Interviewer: The target is an HD/PDEase domain-containing protein from Listeriaceae, possibly a single domain of it: MDNQMLDKAKVYIQKKFADEKTGHDWYHIDRVYKMAVFLQSKEGGNLMLIKMAALFHDFADSKLNSDPTQAGQVMEDWFRSHGLTEDEVQNISSIIENVSFSHGKSKQAKLDVESKIVQDADRLDAIGAIGIARCFTYGGVKGRYIYNLKNMEGSSIQHFYDKLLLIKDKIQTDTARPIAHTRHEALVSFLNTLENECNIQF

The starting design is an 85-residue minibinder: MSELLEEYLALMESVLKIMKKALEELPGEDSAEYKAYFAVQADWIQRIIAKAKQQLSPEDFKEFIRISREDAKALGLPDFFKNAL

A model of the two together, with the target as the first chain:
């Protein structure tokens, strides 16, 4: 893997996600990529595996693909056609698989450092100011209430309590942990401000 | 009952039902996932109780606690309301 192949990967991913509007666009991938590179600089691990896994981490996501298995095969074929060895293909695919599993479905006793880095980079993008914006963007696309006191299920505010407020506790790397705490504080501050504006407790 | 009381009752009922369903889908109660989820929900429930006490009349707050306590019991959830009055 070299920088020329990486540049081709960036172009390919930019094109694939050009029209995505659910908050899983190229700019999400770019933030995850940049955060993953930063985390690697402190935590170590194979930089090119991390870069590639970050770029492709949403490629075969079931929320974005009608046939995730075929999407995964297309991704691996792309790797092979650009000169990646079978070991490199499997290593990147394994990291992506670890990132895309829900915490309730894919409990691995131990993750490699590359998987921890990409997973943490992705989790960090779900919280803080950008995570708040993404939460309501996704909710709008799905026709969700911001909140509805008679029906909180599925609302965007319920999503804070179902998922976002738990993310800081799932962070795996020492470098990401203080960043997650700061971004978590942004979630709490937003809820407090919204509570005051709406004059009711969320 | 007052409109504000109805809103607090609906909110608490929704939170408790969603919590019960989610806890059934999580690993056992000794797991880190279960404990973290429970702590977030328990804190939220306590903040709802505190706000309801601030905003409801004393009579309406007693009714809120009575009904919500029954709802939690029916769902097999802990008595979050034990010291609220």
């Amino acid at each position: 893997m070299d920088n020329q192949m990486l540049d081709k990967a960036k172009v390919y991913i930019q094109k694939k996600f050009a029209d995505e509007k659910t908050g899983h666009d190229w700019y999400h991938i770019d933030r995850v990529y940049k955060m993953a590179v930063f985390l690697q600089s402190k935590e170590g691990g194979n930089l090119m595996l991390i870069k590639m896994a970050a770029l492709f981490h949403d490629f075969a996501d079931s929320k974005l693909n009608s046939d995730p298995t075929q999407a995964g095969q297309v991704m691996e074929d792309w790797f092979r056609s650009h000169g990646l060895t079978e070991d490199e293909v499997q290593n990147i695919s394994s990291i992506i698989e670890n990132v895309s599993f829900s915490h309730g479905k894919s409990k691995q006793a131990k993750l490699d450092v590359e998987s921890k880095i990409v997973q943490d980079a992705d989790r960090l993008d779900a919280i803080g100011a950008i995570g708040i914006a993404r939460c309501f963007t996704y909710g709008g696309v799905k026709g969700r209430y911001i909140y509805n006191l008679k029906n909180m299920e599925g609302s965007s505010i319920q999503h804070f309590y179902d998922k976002l407020l738990l993310i800081k506790d799932k962070i795996q790397t020492d470098t990401a942990r203080p960043i997650a705490h700061t971004r978590h504080e942004a979630l709490v501050s937003f809820l407090n401000t919204l509570e005051n504006e709406c004059n009711i407790q969320f | 009952m007052s409109e504000l009381l109805e809103e607090y009752l609906a909110l608490m009922e929704s939170v408790l039902k969603i919590m019960k369903k989610a806890l059934e889908e999580l690993p056992g109660e000794d797991s880190a996932e279960y404990k973290a989820y429970f702590a977030v929900q328990a804190d939220w429930i306590q903040r709802i109780i505190a706000k309801a006490k601030q905003q409801l009349s004393p009579e309406d707050f007693k009714e809120f606690i009575r009904i919500s306590r029954e709802d939690a019991k029916a769902l097999g959830l802990p008595d979050f309301f034990k010291n609220a009055l």

Where do they meet?

Designer: The binder's first two helices lie against target loops at L149 to E153 and N199 to F202, and a helical stretch from Q158 to K170. Every residue I number above 100 is the target's, and the rest are the binder's. All the structures and binding effects here are computed predictions, with nothing measured.

Interviewer: Take each design against its parent, the best so far. What does S14→N do?

Designer: Predicted affinity rises sharply. In helix 1, serine touches the target's M152 and hydrogen-bonds to its backbone. Asparagine still touches M152 but bonds to Q158, so the amide's extra reach may help. Elsewhere, binder E6 gains a salt bridge to K150, while K21 loses one to E153. This design becomes the parent.

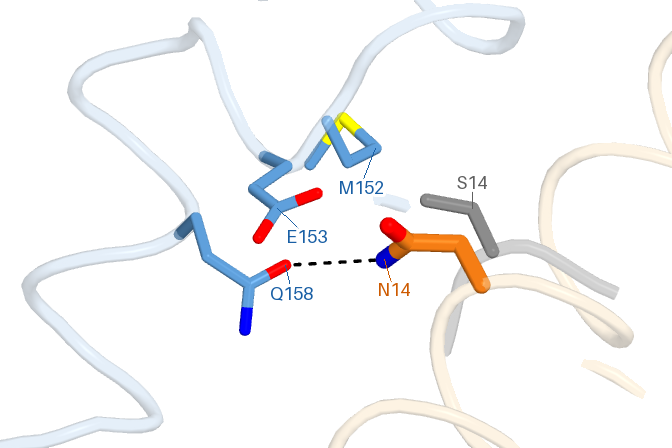
S14→N beside target M152, E153 and Q158, with the old side chain gray, the new one orange and target residues blue. Throughout, dashed lines are the polar contacts of just the one model drawn; the description keeps to bonds found in a majority of the models.

Interviewer: And E25→K?

Designer: It is predicted to be harmless, with no gain either. Neither side chain keeps contact with the target from this spot in helix 1, which probably explains why reversing the charge matters so little. The parent stays.

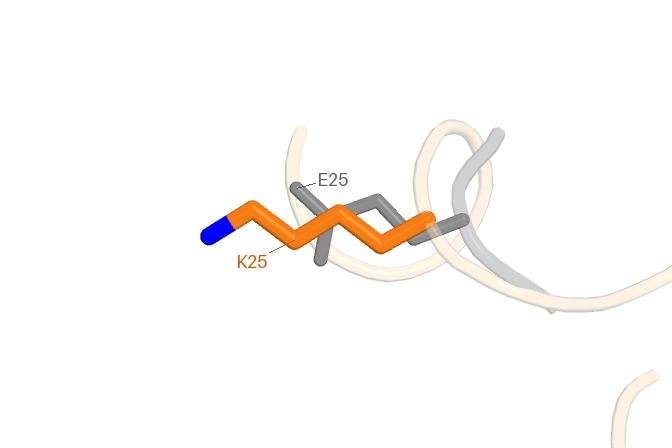
E25→K, with no target residue near enough to draw.

Interviewer: What about Y37→W, in helix 2?

Designer: Predicted binding is much weaker. Tyrosine rests against the target's L166, whereas with tryptophan the binder has no reliable placement. The larger double ring may not fit, though there are no trustworthy contacts to confirm that.

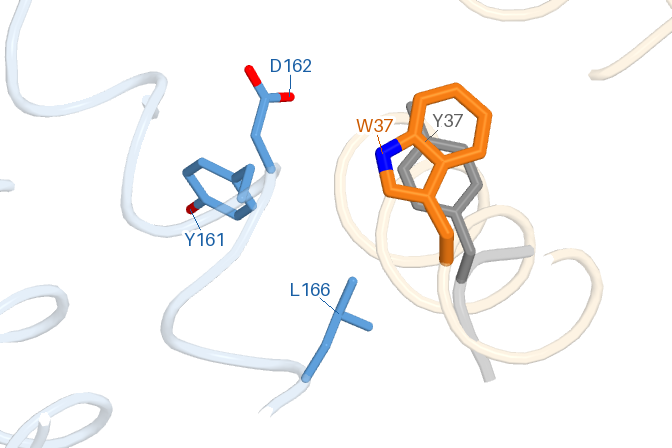
Y37→W near target Y161, D162 and L166.

Interviewer: How does A10→T fare?

Designer: That design is expected to be a far weaker binder. Both side chains touch the target's K150, but the E6 salt bridge to K150 and the N14 bond to Q158 disappear. Branched threonine suits a helix less than alanine does, and may nudge helix 1 out of position.

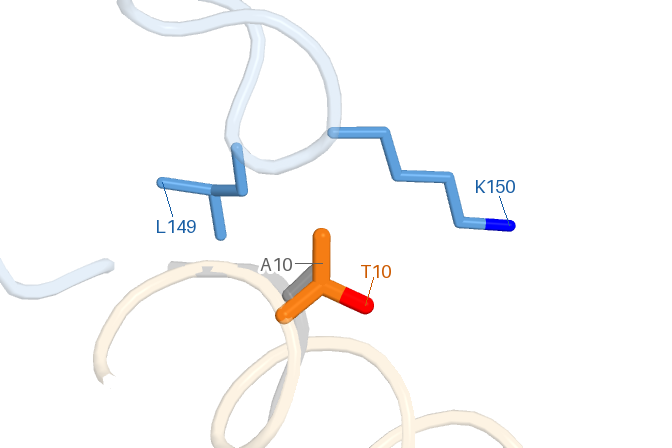
A10→T beside target L149 and K150.

Interviewer: Now a pair, A36→L/R47→K.

Designer: Predicted affinity rises. Both sit in helix 2. Alanine only grazes the target's L166 and D169, while leucine settles against both and K170. Lysine keeps arginine's contact with Q201 but gives up hydrogen bonds to Y161 and N192 and a salt bridge to E195. Binder N14 also trades Q158 for the M152 backbone. Leucine's added nonpolar contact is a plausible benefit, but the swaps come together, so neither can take the credit. Both go into the new parent.

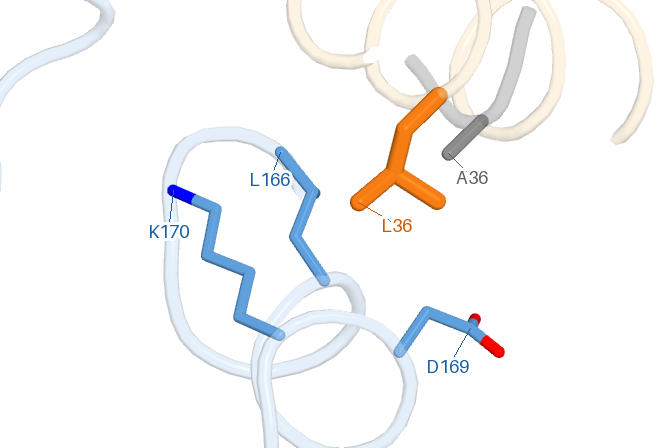
A36→L beside target L166, D169 and K170.

Interviewer: What happens with Y8→G?

Designer: Predicted binding is about the same. This helix 1 tyrosine only brushes the target's Q201, and glycine is just as marginal beside F202. Binder W44 loses its hold on F202 while L11 picks up contact there, so the shifts may offset one another. The parent keeps tyrosine.

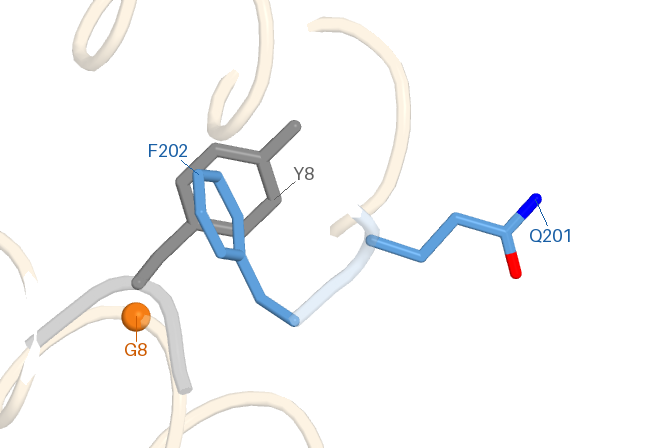
Y8→G near target Q201 and F202.

Interviewer: And E7→M, next door?

Designer: The swap is predicted to be harmful. Methionine lies against the target's L149 just as glutamate does, but the backbone hydrogen bond between binder L11 and L149 is lost. A greasier side chain may not be worth disturbing that pairing.

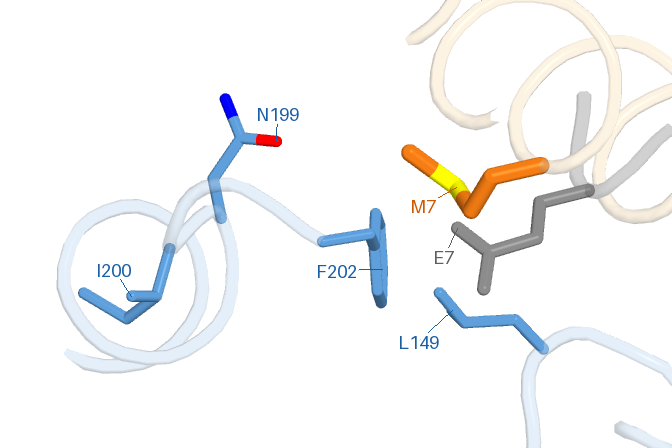
E7→M with target L149, N199, I200 and F202.

Interviewer: What does W44→V do?

Designer: Predicted affinity falls steeply. From the middle of helix 2, tryptophan touches the target's M152, Q158, Y161 and F202, and hydrogen-bonds to the F202 backbone. With valine, no dependable complex emerges. It is presumably too short to span those residues, and its side chain cannot donate a hydrogen bond.

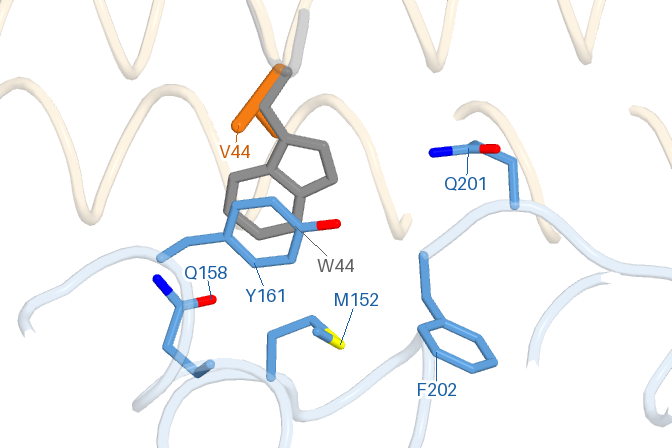
W44→V overlaid on the parent's pose, with target M152, Q158, Y161, Q201 and F202.

Interviewer: How about S31→T?

Designer: Predicted affinity holds level. This binder loop position makes no lasting target contact with either residue. The salt bridge from K21 to E153 returns without evident benefit, and the swap isn't kept.

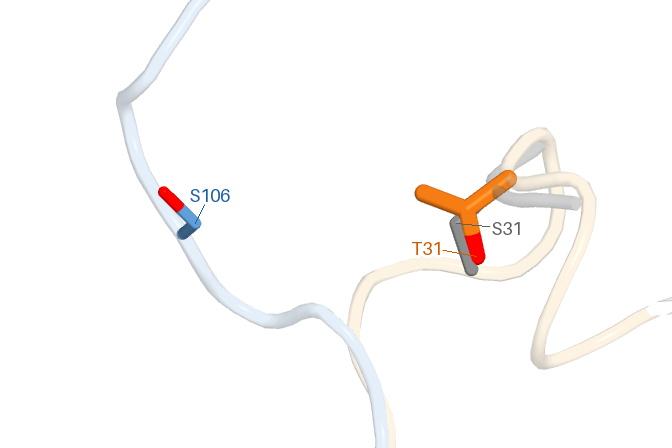
S31→T near target S106.

Interviewer: And L36→E?

Designer: It is expected to be a weaker binder. Leucine covers the target's L166, D169 and K170. Glutamate touches only D169, putting two negative charges close together. Repulsion and lost nonpolar contact probably both contribute.

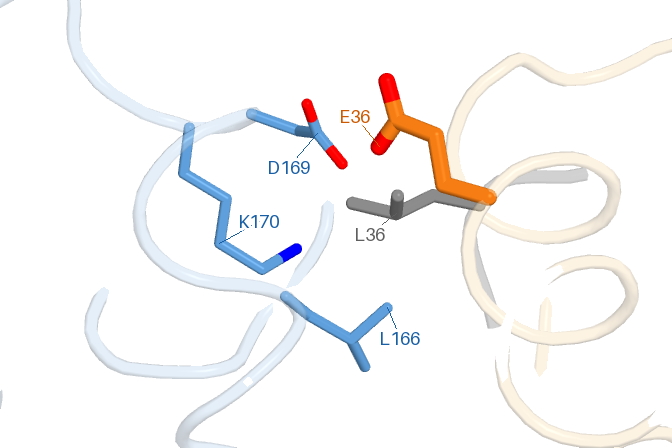
L36→E beside target L166, D169 and K170.

Interviewer: What comes of E33→Y?

Designer: Predicted binding is far weaker. In the parent, this glutamate early in helix 2 just skims the target's G104 to S106. Tyrosine lies against L166 and K170 instead, and a hydrogen bond from binder Q55 to N199 is lost at the helix's other end. The ring might tilt the helix, so added contact need not mean a better fit.

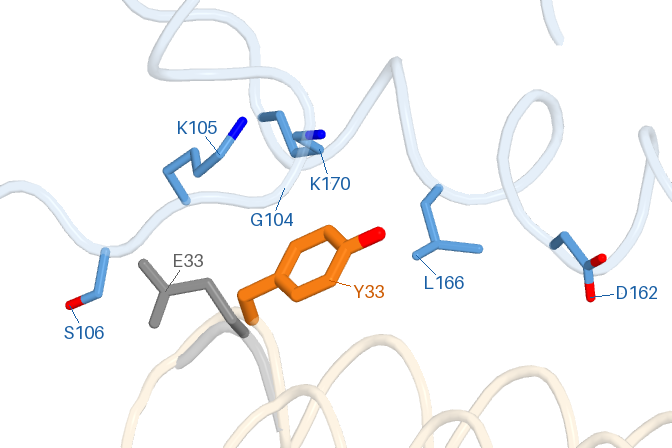
E33→Y with target G104 to S106, D162, L166 and K170.

Interviewer: What about I48→L?

Designer: Predicted affinity falls a long way. Isoleucine in helix 2 rests on the target's Q201, whereas leucine meets F202, and again a Q55 bond to N199 goes. The two residues are the same size, so branching may determine how the helix sits against this loop.

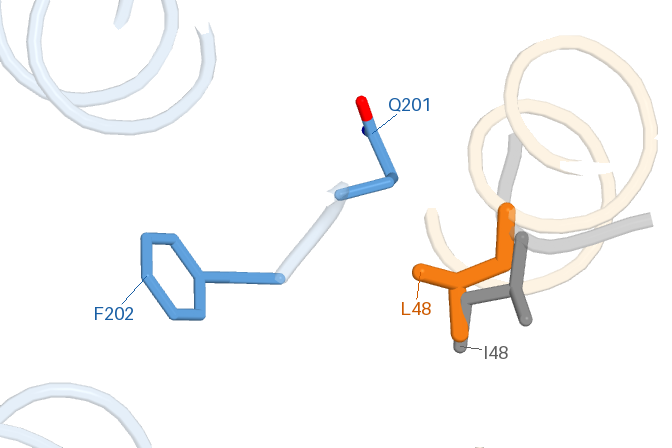
I48→L beside target Q201 and F202.

Interviewer: And S31→T/Y37→M together?

Designer: The pair is predicted to be very harmful. T31 still makes no lasting contact. Methionine touches the target's L166 as tyrosine does, though binder N14 loses its bond to the M152 backbone. Since S31→T alone changes little, Y37→M is the likely cause. Given the tryptophan result too, tyrosine's particular shape seems to matter, but the contacts don't show why.

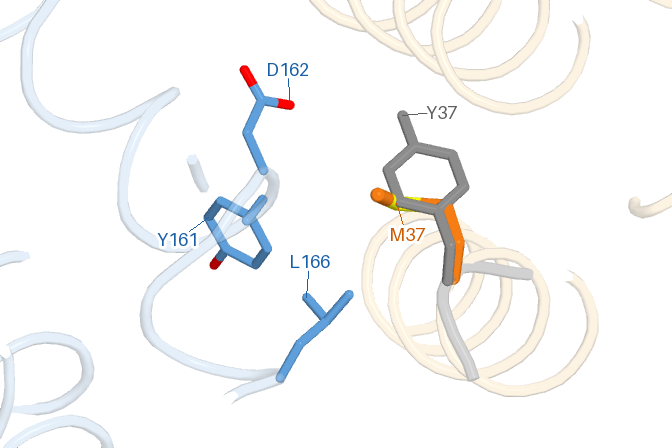
Y37→M near target Y161, D162 and L166.

Interviewer: How does Q41→W turn out?

Designer: Expect a much weaker binder. Glutamine in helix 2 hydrogen-bonds to the backbone of the target's Y161, and with tryptophan the binding arrangement becomes uncertain. A bulky ring probably cannot fit where a slim amide approaches the backbone so closely.

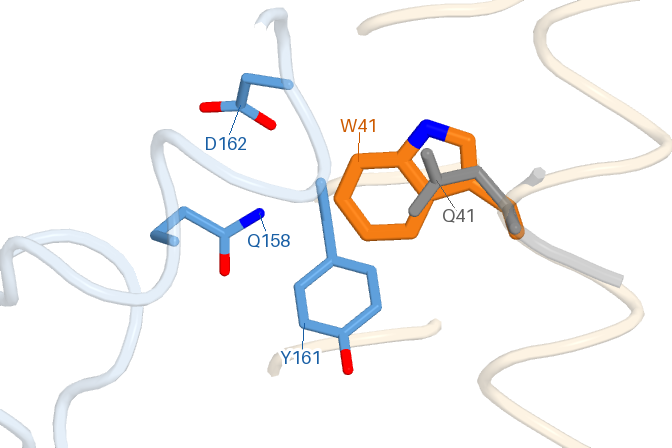
Q41→W near target Q158, Y161 and D162.

Interviewer: What about L36→W/Q41→F?

Designer: Predicted affinity falls heavily, and the model cannot place the binder with confidence. The swaps replace the leucine lying on L166, D169 and K170, and the amide bonded to Y161. Phenylalanine's side chain cannot make that bond, and either ring could crowd the target helix, so I can't divide the blame.

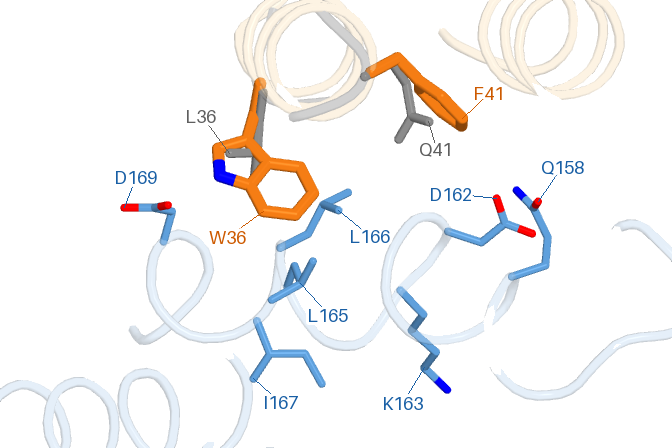
L36→W/Q41→F overlaid on the parent's pose, with target Q158, D162, K163, L165 to I167 and D169.

Interviewer: Back in helix 1, N14→E?

Designer: Predicted binding is much weaker. Asparagine touches the target's M152 and bonds to its backbone, while the glutamate design finds no convincing pose. Serine and asparagine can both donate a hydrogen bond, which charged glutamate cannot, and it also brings negative charge near the target's E153. Either could explain the loss.

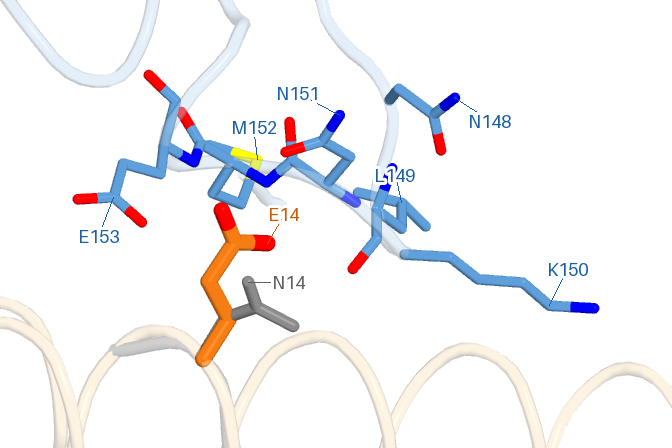
N14→E overlaid on the parent's pose, with target N148 to E153.

Interviewer: And W44→Q?

Designer: That is predicted to be harmless. Glutamine loses tryptophan's contact with the target's M152 but still touches Y161 and F202, keeps the F202 backbone bond and adds a hydrogen bond to Q158. Set beside valine, this suggests that reach and hydrogen bonding matter more than a ring. With no clear gain, the parent stays.

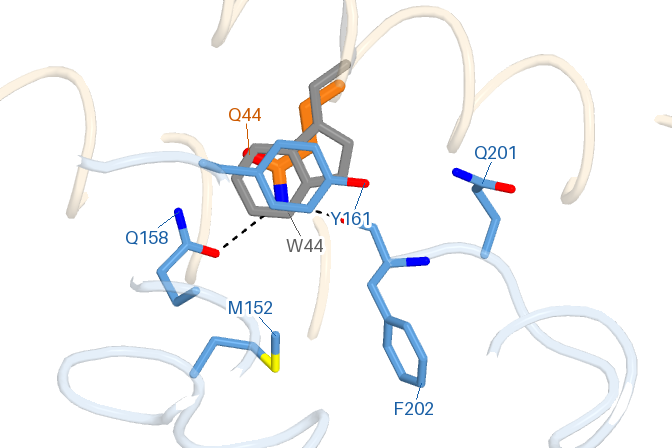
W44→Q with target M152, Q158, Y161, Q201 and F202.

Interviewer: What does W44→R do?

Designer: Predicted affinity rises. Arginine also gives up M152, lies against Y161 and F202, and bonds to Q158 and the F202 backbone. In addition, binder I48 now reaches F202 and K51 hydrogen-bonds to N199. Arginine's own partners match glutamine's, so its advantage may come from greater length, positive charge or those neighboring gains. This swap is kept.

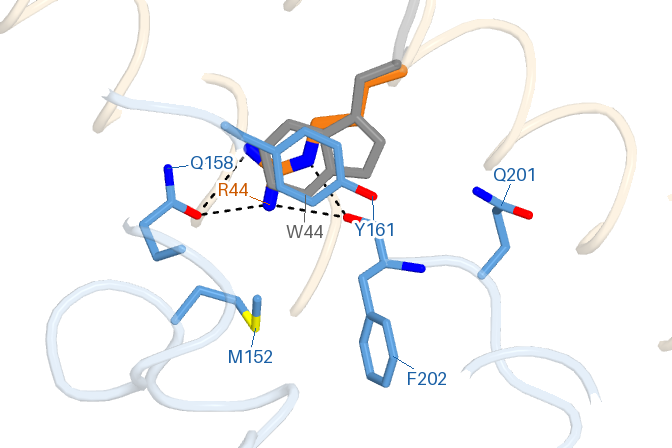
W44→R with target M152, Q158, Y161, Q201 and F202.

Interviewer: Which design comes out best overall?

Designer: The one carrying S14→N/A36→L/W44→R/R47→K. It is expected to be a far stronger binder than the start, and its interface is modelled with confidence. Its sequence is: MSELLEEYLALMENVLKIMKKALEELPGEDSAEYKLYFAVQADRIQKIIAKAKQQLSPEDFKEFIRISREDAKALGLPDFFKNAL

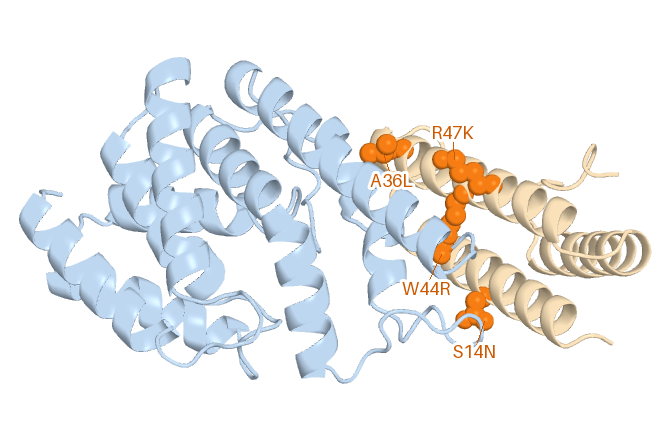
The whole final complex, with the target pale blue, the binder pale orange and side chains that differ from the start as orange spheres.

Interviewer: So what does this target want from a binder?

Designer: On helix 1, the predictions favor small alanine at 10 against the target's K150, a neutral hydrogen-bond donor at 14 beside M152, preferably asparagine, and keeping E7 and L11 against L149.

On helix 2, they favor leucine at 36 and tyrosine at 37 over L166, and glutamine at 41 for the Y161 backbone. Position 44 does best with a long donor, especially arginine, that lies against Y161 and F202 and bonds to Q158 and the F202 backbone. Isoleucine at 48 and the polar K51 and Q55 hold the loop from N199 to F202. Positions 8, 25 and 31 tolerate the swaps tried.

The predictions argue against negative charge at 14 or 36, valine at 44, tyrosine at 33 and tryptophan at 37 or 41. They also warn against assuming that modest swaps are safe at 10 and 48, where the exact shape appears to count.